# Reading an antibody interface with a polyketide cyclase

The target is a polyketide cyclase from Bacilli, possibly a single domain of the protein. Its site combines hydrophobic strand and helix surfaces with proline-containing loops and several charged side chains. The binder is an antibody Fv.

Target sequence: MKFSFEVEAELTPQQIWPYYAEVNNWYKWEDDLQQISLDGQFKTGTVGKMTLAGQPPMNFTLTSVKDNEHFTDETTIPGVGTISFHHELKDLGTKTRIRHSIEFTPTDRKENVEDSRFLAGIFSDVPAAVFALIEAVR

Starting design: VH: QITLKESGPTLVKPTQTLTLTCTFSGFSMSTDGAVISWIRQPPGKALEWLASILFNDDKINNPSLKSRLTVTKDTSKNQVVLTMTNMDPVDTATYYCARSKLERFFIDPLDVWGQGTLVTVSS VL: DIQMTQSPSSLSTSVGDRVTITCRASQGVDILLAWYQQKPGKAPKLLIYAASKLHSGVASRFSGSGSGTDFTFTISSLQPEDVATYFCQQSKDMLLTFGQGTKLEIK

The predicted pose of the binder on its target:
């Protein structure tokens, strides 16, 4: 199950990328973020920790990183499944297509319609975060 | 108003299978992201978590009891069912169902409990 | 498997006194800790969640603190209606374990 939001902005991938790769810039586009850290460099395999408003701290793993092109962070909910947060930049010349996606994979069962309701709740903040990212880069 | 009520047999013989039903009202499992958990308390002893079932049919069982437990839901009846096999006198306890919510990545604490039902396991 | 150990197992004190109960986890549970009150013959009632947050409708004399492995529950001024057994509960990794309880009585 995957939900995606994308826009085209008059920015380069190189202008946007520091707002992904330097995790202290996530405060500028993740409204609920209270704390974030990485245990290493912004690369595939690095583990981080973040705290969202009203929630306990959680771990995430960078499962895919390609500079100026994309990154994915993953959070596993034990006994439930894995949520992947995809961030993609496509250079179109004068514009860049920014695509943020959320994907849920159940651990021990087939996807069902209730998974889409769960994922839609998490996804509801994604469009605002993309617009905040664009404004922060400008 | 949110309510939960446990129902089922109050007396079970050793080796038999216990089936308990939690009937709830005042919320929807799917709409509210609800989690129903089963907890038991032997007389005068600590609470022991048995299992949880999430609105999306994810199930989490206490590892020490995993082979004995089955939890299912029937959303059309607002019910969650616990089945526990091979009952023994040490399983004598008050059995509770309780509600929480999955908030993004965490289960909230158990904020609403049923009144409990005492199940006695004896010959 | 995370074990929760409460101290003391029982406590007898006077109305108006400050009550302190501790809970220790065998492994770190971050702030994923709750406190419950249980009166005889009744289901537990949630008081504190996320180690320190007061549940809606709970009296302000109740408080909690701690993170990781060591947690404290406090009643700032004991009232007669606070006679009960108190339990901590951790929920790390969606697995729940309860402390053995602390029985609170009034002298």
């Amino acid at each position: 199950m995957k939900f995606s939001f994308e826009v085209e902005a008059e920015l380069t991938p190189q202008q946007i990328w520091p707002y992904y790769a330097e995790v202290n810039n996530w405060y500028k586009w993740e409204d609920d973020l209270q704390q974030i850290s990485l245990d290493g460099q912004f690369k595939t395999g690095t583990v981080g920790k973040m705290t969202l408003a009203g929630q306990p701290p959680m771990n995430f793993t960078l499962t895919s990183v390609k500079d100026n092109e994309h990154f994915t962070d993953e959070t596993t909910i034990p006994g439930v499944g894995t949520i992947s947060f995809h961030h993609e930049l496509k250079d179109l010349g004068t514009k860049t297509r920014i695509r943020h996606s959320i994907e849920f994979t159940p651990t021990d069962r087939k996807e069902n319609v209730e998974d889409s309701r769960f994922l839609a709740g998490i996804f509801s903040d994604v469009p605002a975060a993309v617009f905040a990212l664009i404004e922060a880069v400008r | 108003q949110i309510t939960l009520k446990e129902s089922g047999p109050t007396l079970v013989k050793p080796t038999q299978t216990l089936t308990l039903t939690c009937t709830f009202s005042g919320f929807s499992m799917s709409t509210d992201g609800a989690v129903i958990s089963w907890i038991r308390q032997p007389p005068g002893k600590a609470l022991e978590w048995l299992a949880s079932i999430l609105f999306n049919d994810d199930k989490i069982n206490n590892p020490s009891l995993k082979s004995r437990l089955t939890v299912t839901k029937d959303t059309s009846k607002n019910q969650v069912v616990l089945t526990m096999t091979n009952m023994d006198p040490v399983d004598t306890a008050t059995y509770y169902c309780a509600r929480s919510k999955l908030e993004r990545f965490f289960i909230d604490p158990l904020d609403v409990w049923g009144q409990g039902t005492l199940v006695t396991v004896s010959s | 498997d995370i074990q929760m150990t409460q101290s003391p197992s029982s406590l007898s004190t006077s109305v108006g006194d400050r009550v302190t109960i501790t809970c220790r986890a065998s492994q770190g549970v971050d702030i994923l800790l709750a406190w419950y009150q249980q009166k005889p013959g009744k289901a537990p009632k949630l008081l504190i969640y996320a180690a320190s947050k007061l549940h809606s409708g709970v009296a302000s004399r109740f408080s909690g603190s701690g993170s990781g492995t060591d947690f404290t529950f406090t009643i700032s001024s004991l009232q007669p209606e606070d006679v009960a057994t108190y339990f901590c509960q951790q929920s790390k990794d969606m697995l729940l374990t309860f402390g053995q309880g602390t029985k609170l009585e009034i002298k």

Every structure and binding effect described here is computed, not measured. Binder residues are marked VH or VL and numbered sequentially along each chain. Each variant is made from, and compared with, the template, meaning the best design so far.

## 1. VH E103D

In CDR-H3, VH E103 hydrogen-bonds through its backbone to target Q55. Shortening it to aspartate is predicted to strengthen binding, and this variant becomes the template.

The backbone bond persists. Neighbouring VH R104 gains a hydrogen bond to the backbone of target A53 but loses its salt bridge to target D125, while VH I60 and VL I31 lose some packing. The shorter acid may let the loop settle more favorably.

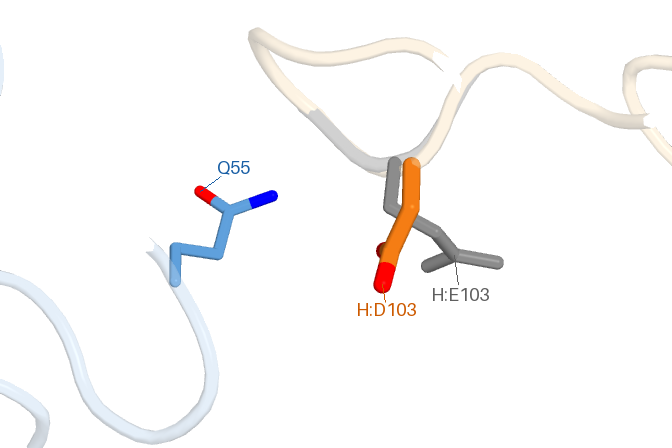
VH E103D beside target Q55, with the old side chain gray, the new one orange and the target blue. Here and below, any dashes link polar atoms that lie close in one sampled model; some don't hold up in repeat predictions, and the text doesn't count them.

## 2. VH F55A

The ring of VH F55, in CDR-H2, rests against target helix residues E114 and F118. With alanine there, the predicted effect is strongly negative.

No reliable model of the complex emerges. Removing the ring probably takes away important packing against the helix.

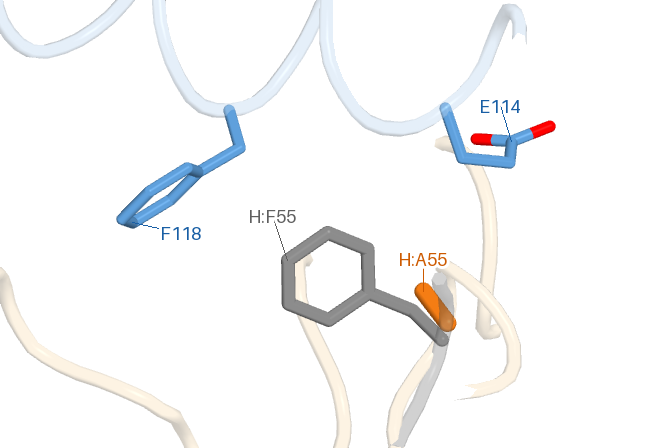
VH F55A with target E114 and F118.

## 3. VH N56R, VH L102I and VH F105Y

VH N56 hydrogen-bonds to target N112 and D115, and VH L102 touches target F118. VH F105 sits among target L52, M58, I77, I83 and F85. Together, the mutations are predicted to weaken binding greatly.

The binder cannot be placed with confidence. A hydroxyl may be costly in that hydrophobic pocket, or arginine may disrupt the hydrogen bonds, but no single mutation can be blamed.

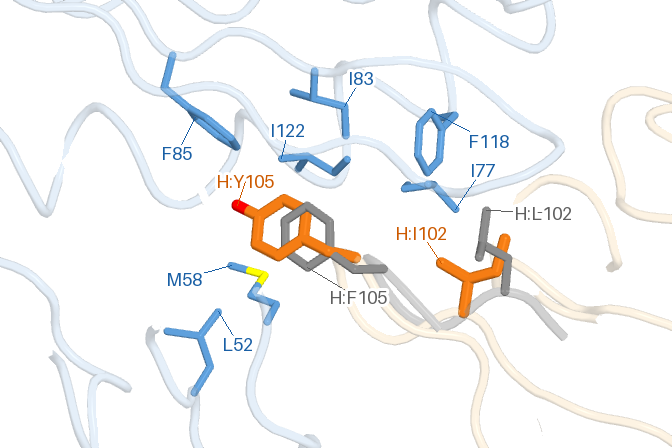
VH F105Y and VH L102I with target residues including M58, I77, F85 and F118.

## 4. VH D58L, VH R104I and VL M94I

VH D58 forms a salt bridge with target R109, as VH R104 does with target D32. VL M94 only grazes target I77, P78 and V80. The predicted effect of the combination is sharply negative.

The resulting binding geometry is uncertain. Hydrophobic replacements may leave target charges without partners, although their individual effects cannot be separated.

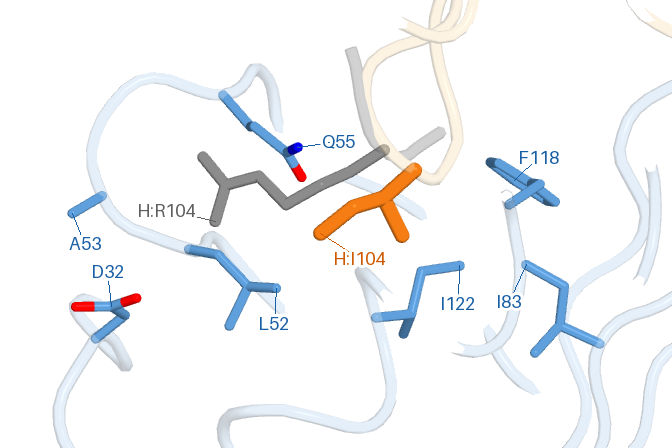
VH R104I with target residues including D32, A53 and Q55.

## 5. VL L32I

VL L32, in CDR-L1, lies against target P56. Swapping it for its isomer is predicted to weaken binding.

Isoleucine meets the same proline, so the contacts do not explain the loss. Branching nearer the backbone may fit this loop less well.

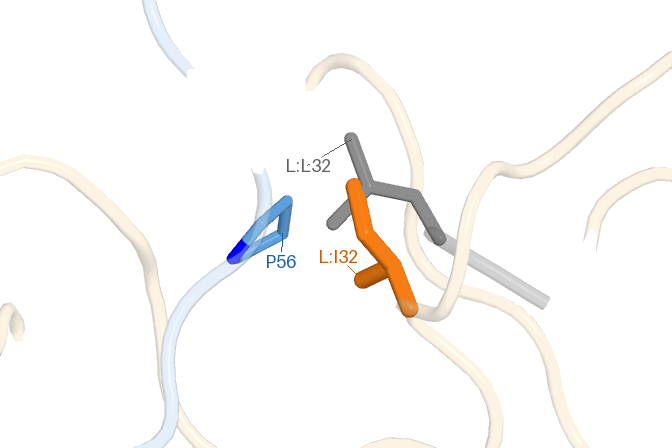
VL L32I beside target P56.

## 6. VL D93L

In CDR-L3, VL D93 contacts target P78. Leucine has a negative predicted effect.

It makes no lasting target contact, although VL M94 now reaches target P78 and VL I31 reaches target P57. Added hydrophobicity seems of little use when the side chain does not engage the target.

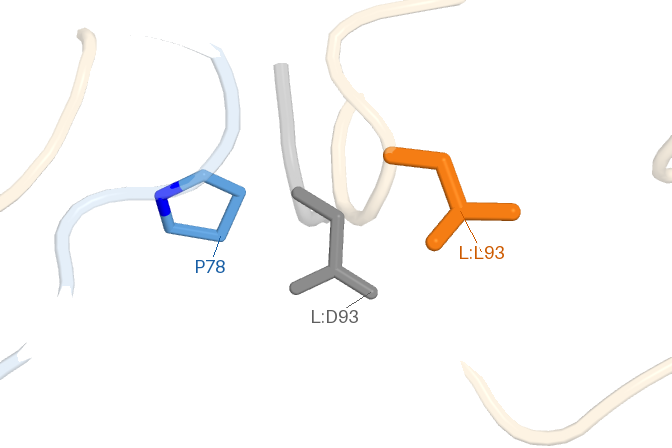
VL D93L beside target P78.

## 7. VH M29F

VH M29, in CDR-H1, has no consistent contact with the target. Phenylalanine leaves predicted binding about the same, and the template is kept.

The ring finds no partner on the target either, which probably explains the indifference.

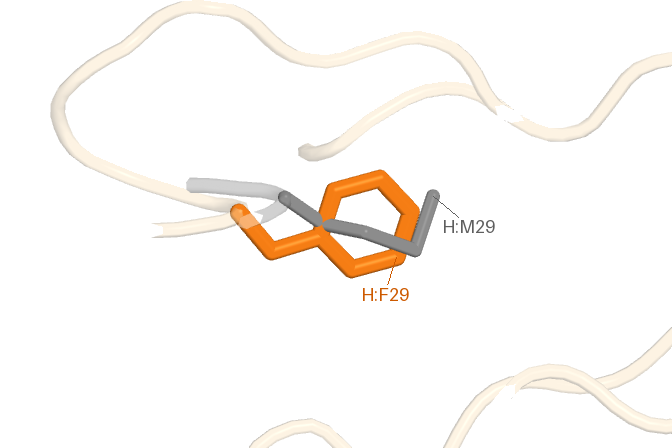
VH M29F, with no target residue near enough to draw.

## 8. VH D103N

VH D103 bonds to target Q55 through its backbone. Turning the acid into an amide is predicted to weaken binding substantially.

Asparagine keeps that bond and adds further hydrogen bonding to target Q55, but VH R104 loses its bond to target A53. Since the side chains are similar in size, the negative charge may matter, perhaps by organizing CDR-H3. Extra hydrogen bonding does not guarantee a better design.

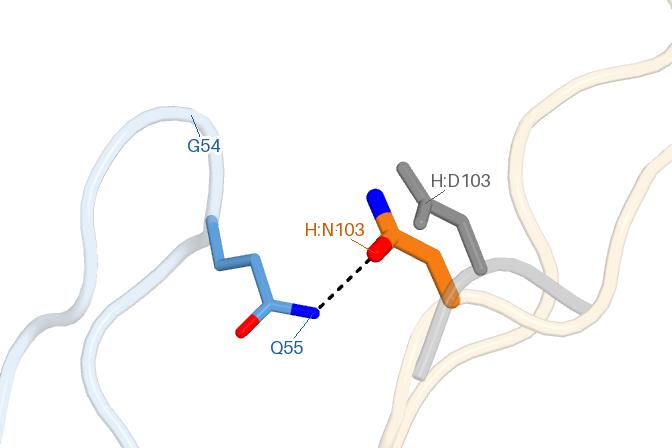
VH D103N with target G54 and Q55.

## 9. VH S30T, VH L102Y and VH R104L

VH S30 brushes target E114 and R117, VH L102 meets target F118, and VH R104 engages target D32, A53 and Q55. This set has a large negative predicted effect.

Modelling yields no dependable complex. As in variant 4, losing the arginine is a plausible cause, but neither variant isolates it.

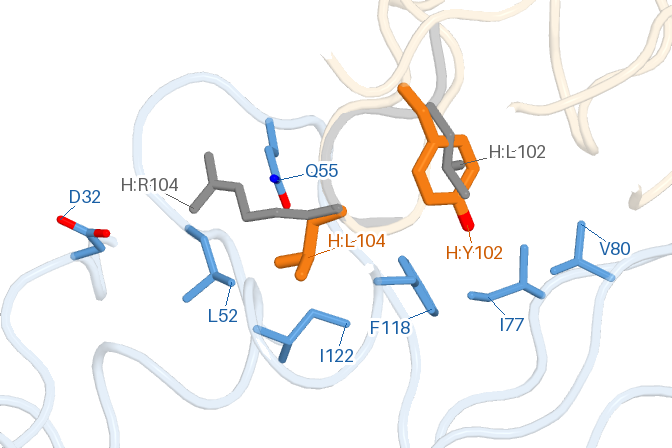
VH R104L and VH L102Y with target residues including D32, Q55, V80 and F118.

## 10. VH F106N

VH F106, in CDR-H3, covers target Q55, P56 and M58. Asparagine is predicted to weaken binding severely.

It retains packing only against target P56, and a new hydrogen bond from VH D103 to target Q55 does not compensate. A small polar group probably covers this surface poorly.

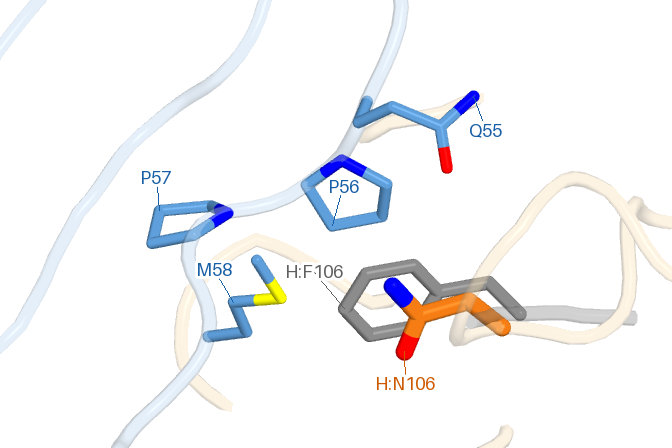
VH F106N with target Q55, P56, P57 and M58.

## 11. VH D58S

In CDR-H2, VH D58 lies against target R109 and forms a salt bridge with it. The predicted effect of serine is strongly positive, making this the new template.

Serine hydrogen-bonds to target R109 and touches target V80. VH L54 and VH I60 also gain packing, against target V80 and G79 respectively. A small, neutral residue may let the loop sit closer while still offering the arginine a polar partner.

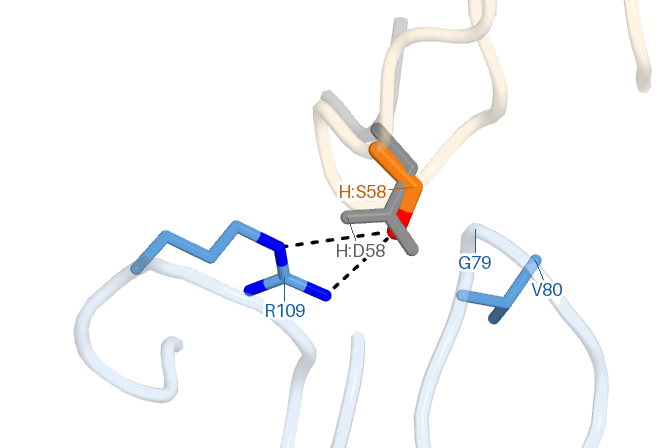
VH D58S with target G79, V80 and R109.

## 12. VH S30D

In the current template, VH S30 rests against target E114. Aspartate makes essentially no difference to predicted binding and is not carried forward.

Its negative charge sits close to that of target E114. Solvent or nearby target R117 may soften the repulsion.

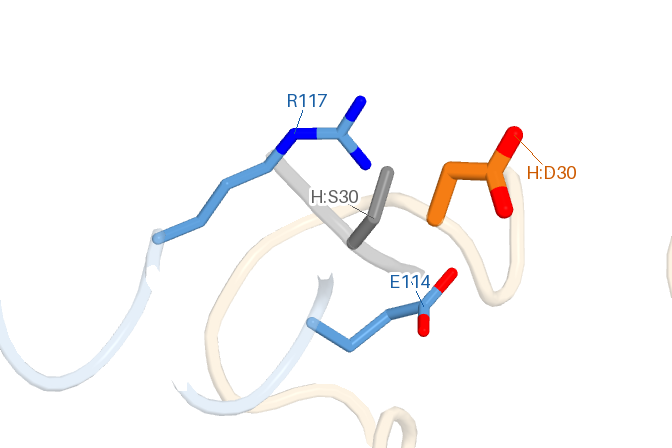
VH S30D with target E114 and R117.

## 13. VH F106L

Here leucine replaces the VH F106 ring that spans target Q55, P56 and M58. The mutation is predicted to weaken binding greatly.

Like asparagine, leucine packs only against target P56. Hydrophobicity alone thus appears insufficient, and the ring's breadth probably matters.

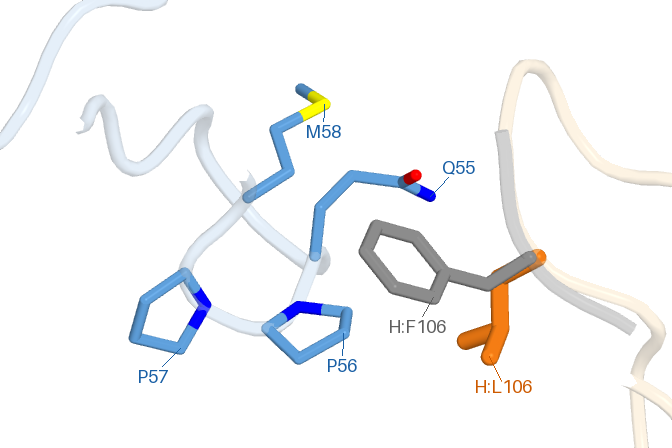
VH F106L with target Q55, P56, P57 and M58.

## 14. VH G33F, VH L102F and VL H55E

VH L102 touches target F118, while VH G33 in CDR-H1 and VL H55 in CDR-L2 make no lasting target contact. The combination is predicted to strengthen binding, and all three mutations enter the template.

VH F33 lies against target R117 and F118, and VH F102 spans target I77, V80 and F118. VL E55 stays out of contact. VL M94 gains packing with target V80, while VH F105 loses it with target L52. Fuller coverage of the hydrophobic patch is a likely reason, though no mutation can be credited alone.

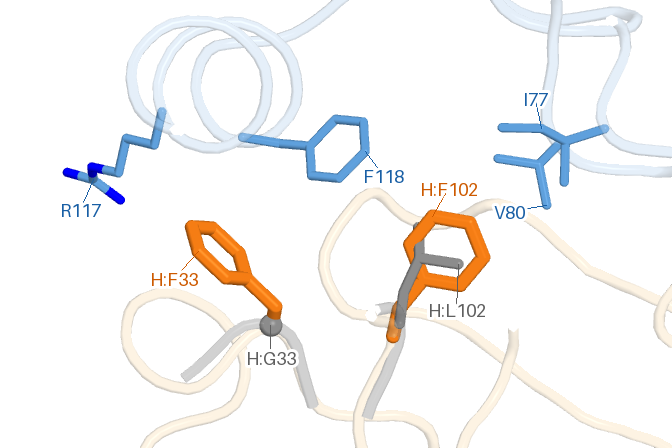
VH L102F and VH G33F with target I77, V80, R117 and F118.

## 15. VH S30N, VH F33I and VH D103K

VH S30 now skims target E114 and R117, VH F33 contacts target R117 and F118, and the VH D103 backbone bonds to target Q55. The predicted effect of changing them together is negative, so the template stands.

VH N30 touches target E114, but neither VH I33 nor VH K103 holds a target contact, and VH N56 and VH F106 lose some packing. Both the lost ring and the reversed charge may contribute.

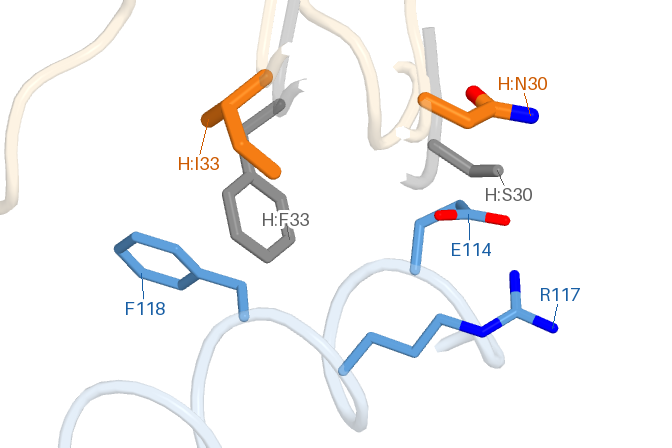
VH S30N and VH F33I with target E114, R117 and F118.

## What this target wants from a binder

The best design is variant 14, predicted to bind far more strongly than the start, with a confidently modelled interface. It carries VH G33F, VH D58S, VH L102F, VH E103D and VL H55E.

Final design: VH: QITLKESGPTLVKPTQTLTLTCTFSGFSMSTDFAVISWIRQPPGKALEWLASILFNDSKINNPSLKSRLTVTKDTSKNQVVLTMTNMDPVDTATYYCARSKFDRFFIDPLDVWGQGTLVTVSS VL: DIQMTQSPSSLSTSVGDRVTITCRASQGVDILLAWYQQKPGKAPKLLIYAASKLESGVASRFSGSGSGTDFTFTISSLQPEDVATYFCQQSKDMLLTFGQGTKLEIK

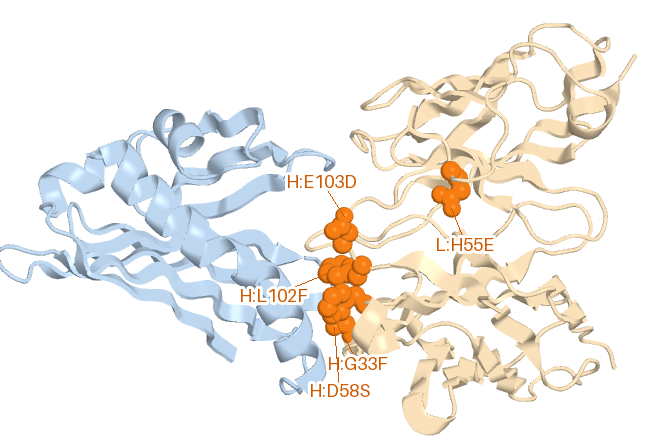
The final complex, with the target pale blue, the binder pale orange and side chains that differ from the start as orange spheres.

The predictions favor an aromatic core: VH F55 against the target helix, VH F106 over target Q55 and P56, and VH F105 in the hydrophobic pocket. VH F33 and VH F102 extend this packing around target F118. Of these, only VH F55 and VH F106 are tested individually.

Around that core, the predictions favor a small polar serine at VH 58 and a short acid at VH 103. The best design also retains the hydrogen bonds of VH N56 and the salt bridge from VH R104 to target D32. VH 29 and VH 30 tolerate the single mutations tried.

The predictions argue against removing the rings at VH 55 or VH 106, neutralizing VH D103, or introducing VL L32I or VL D93L. Hydrophobic replacements for VH R104 also look risky, though that evidence comes only from combined mutations.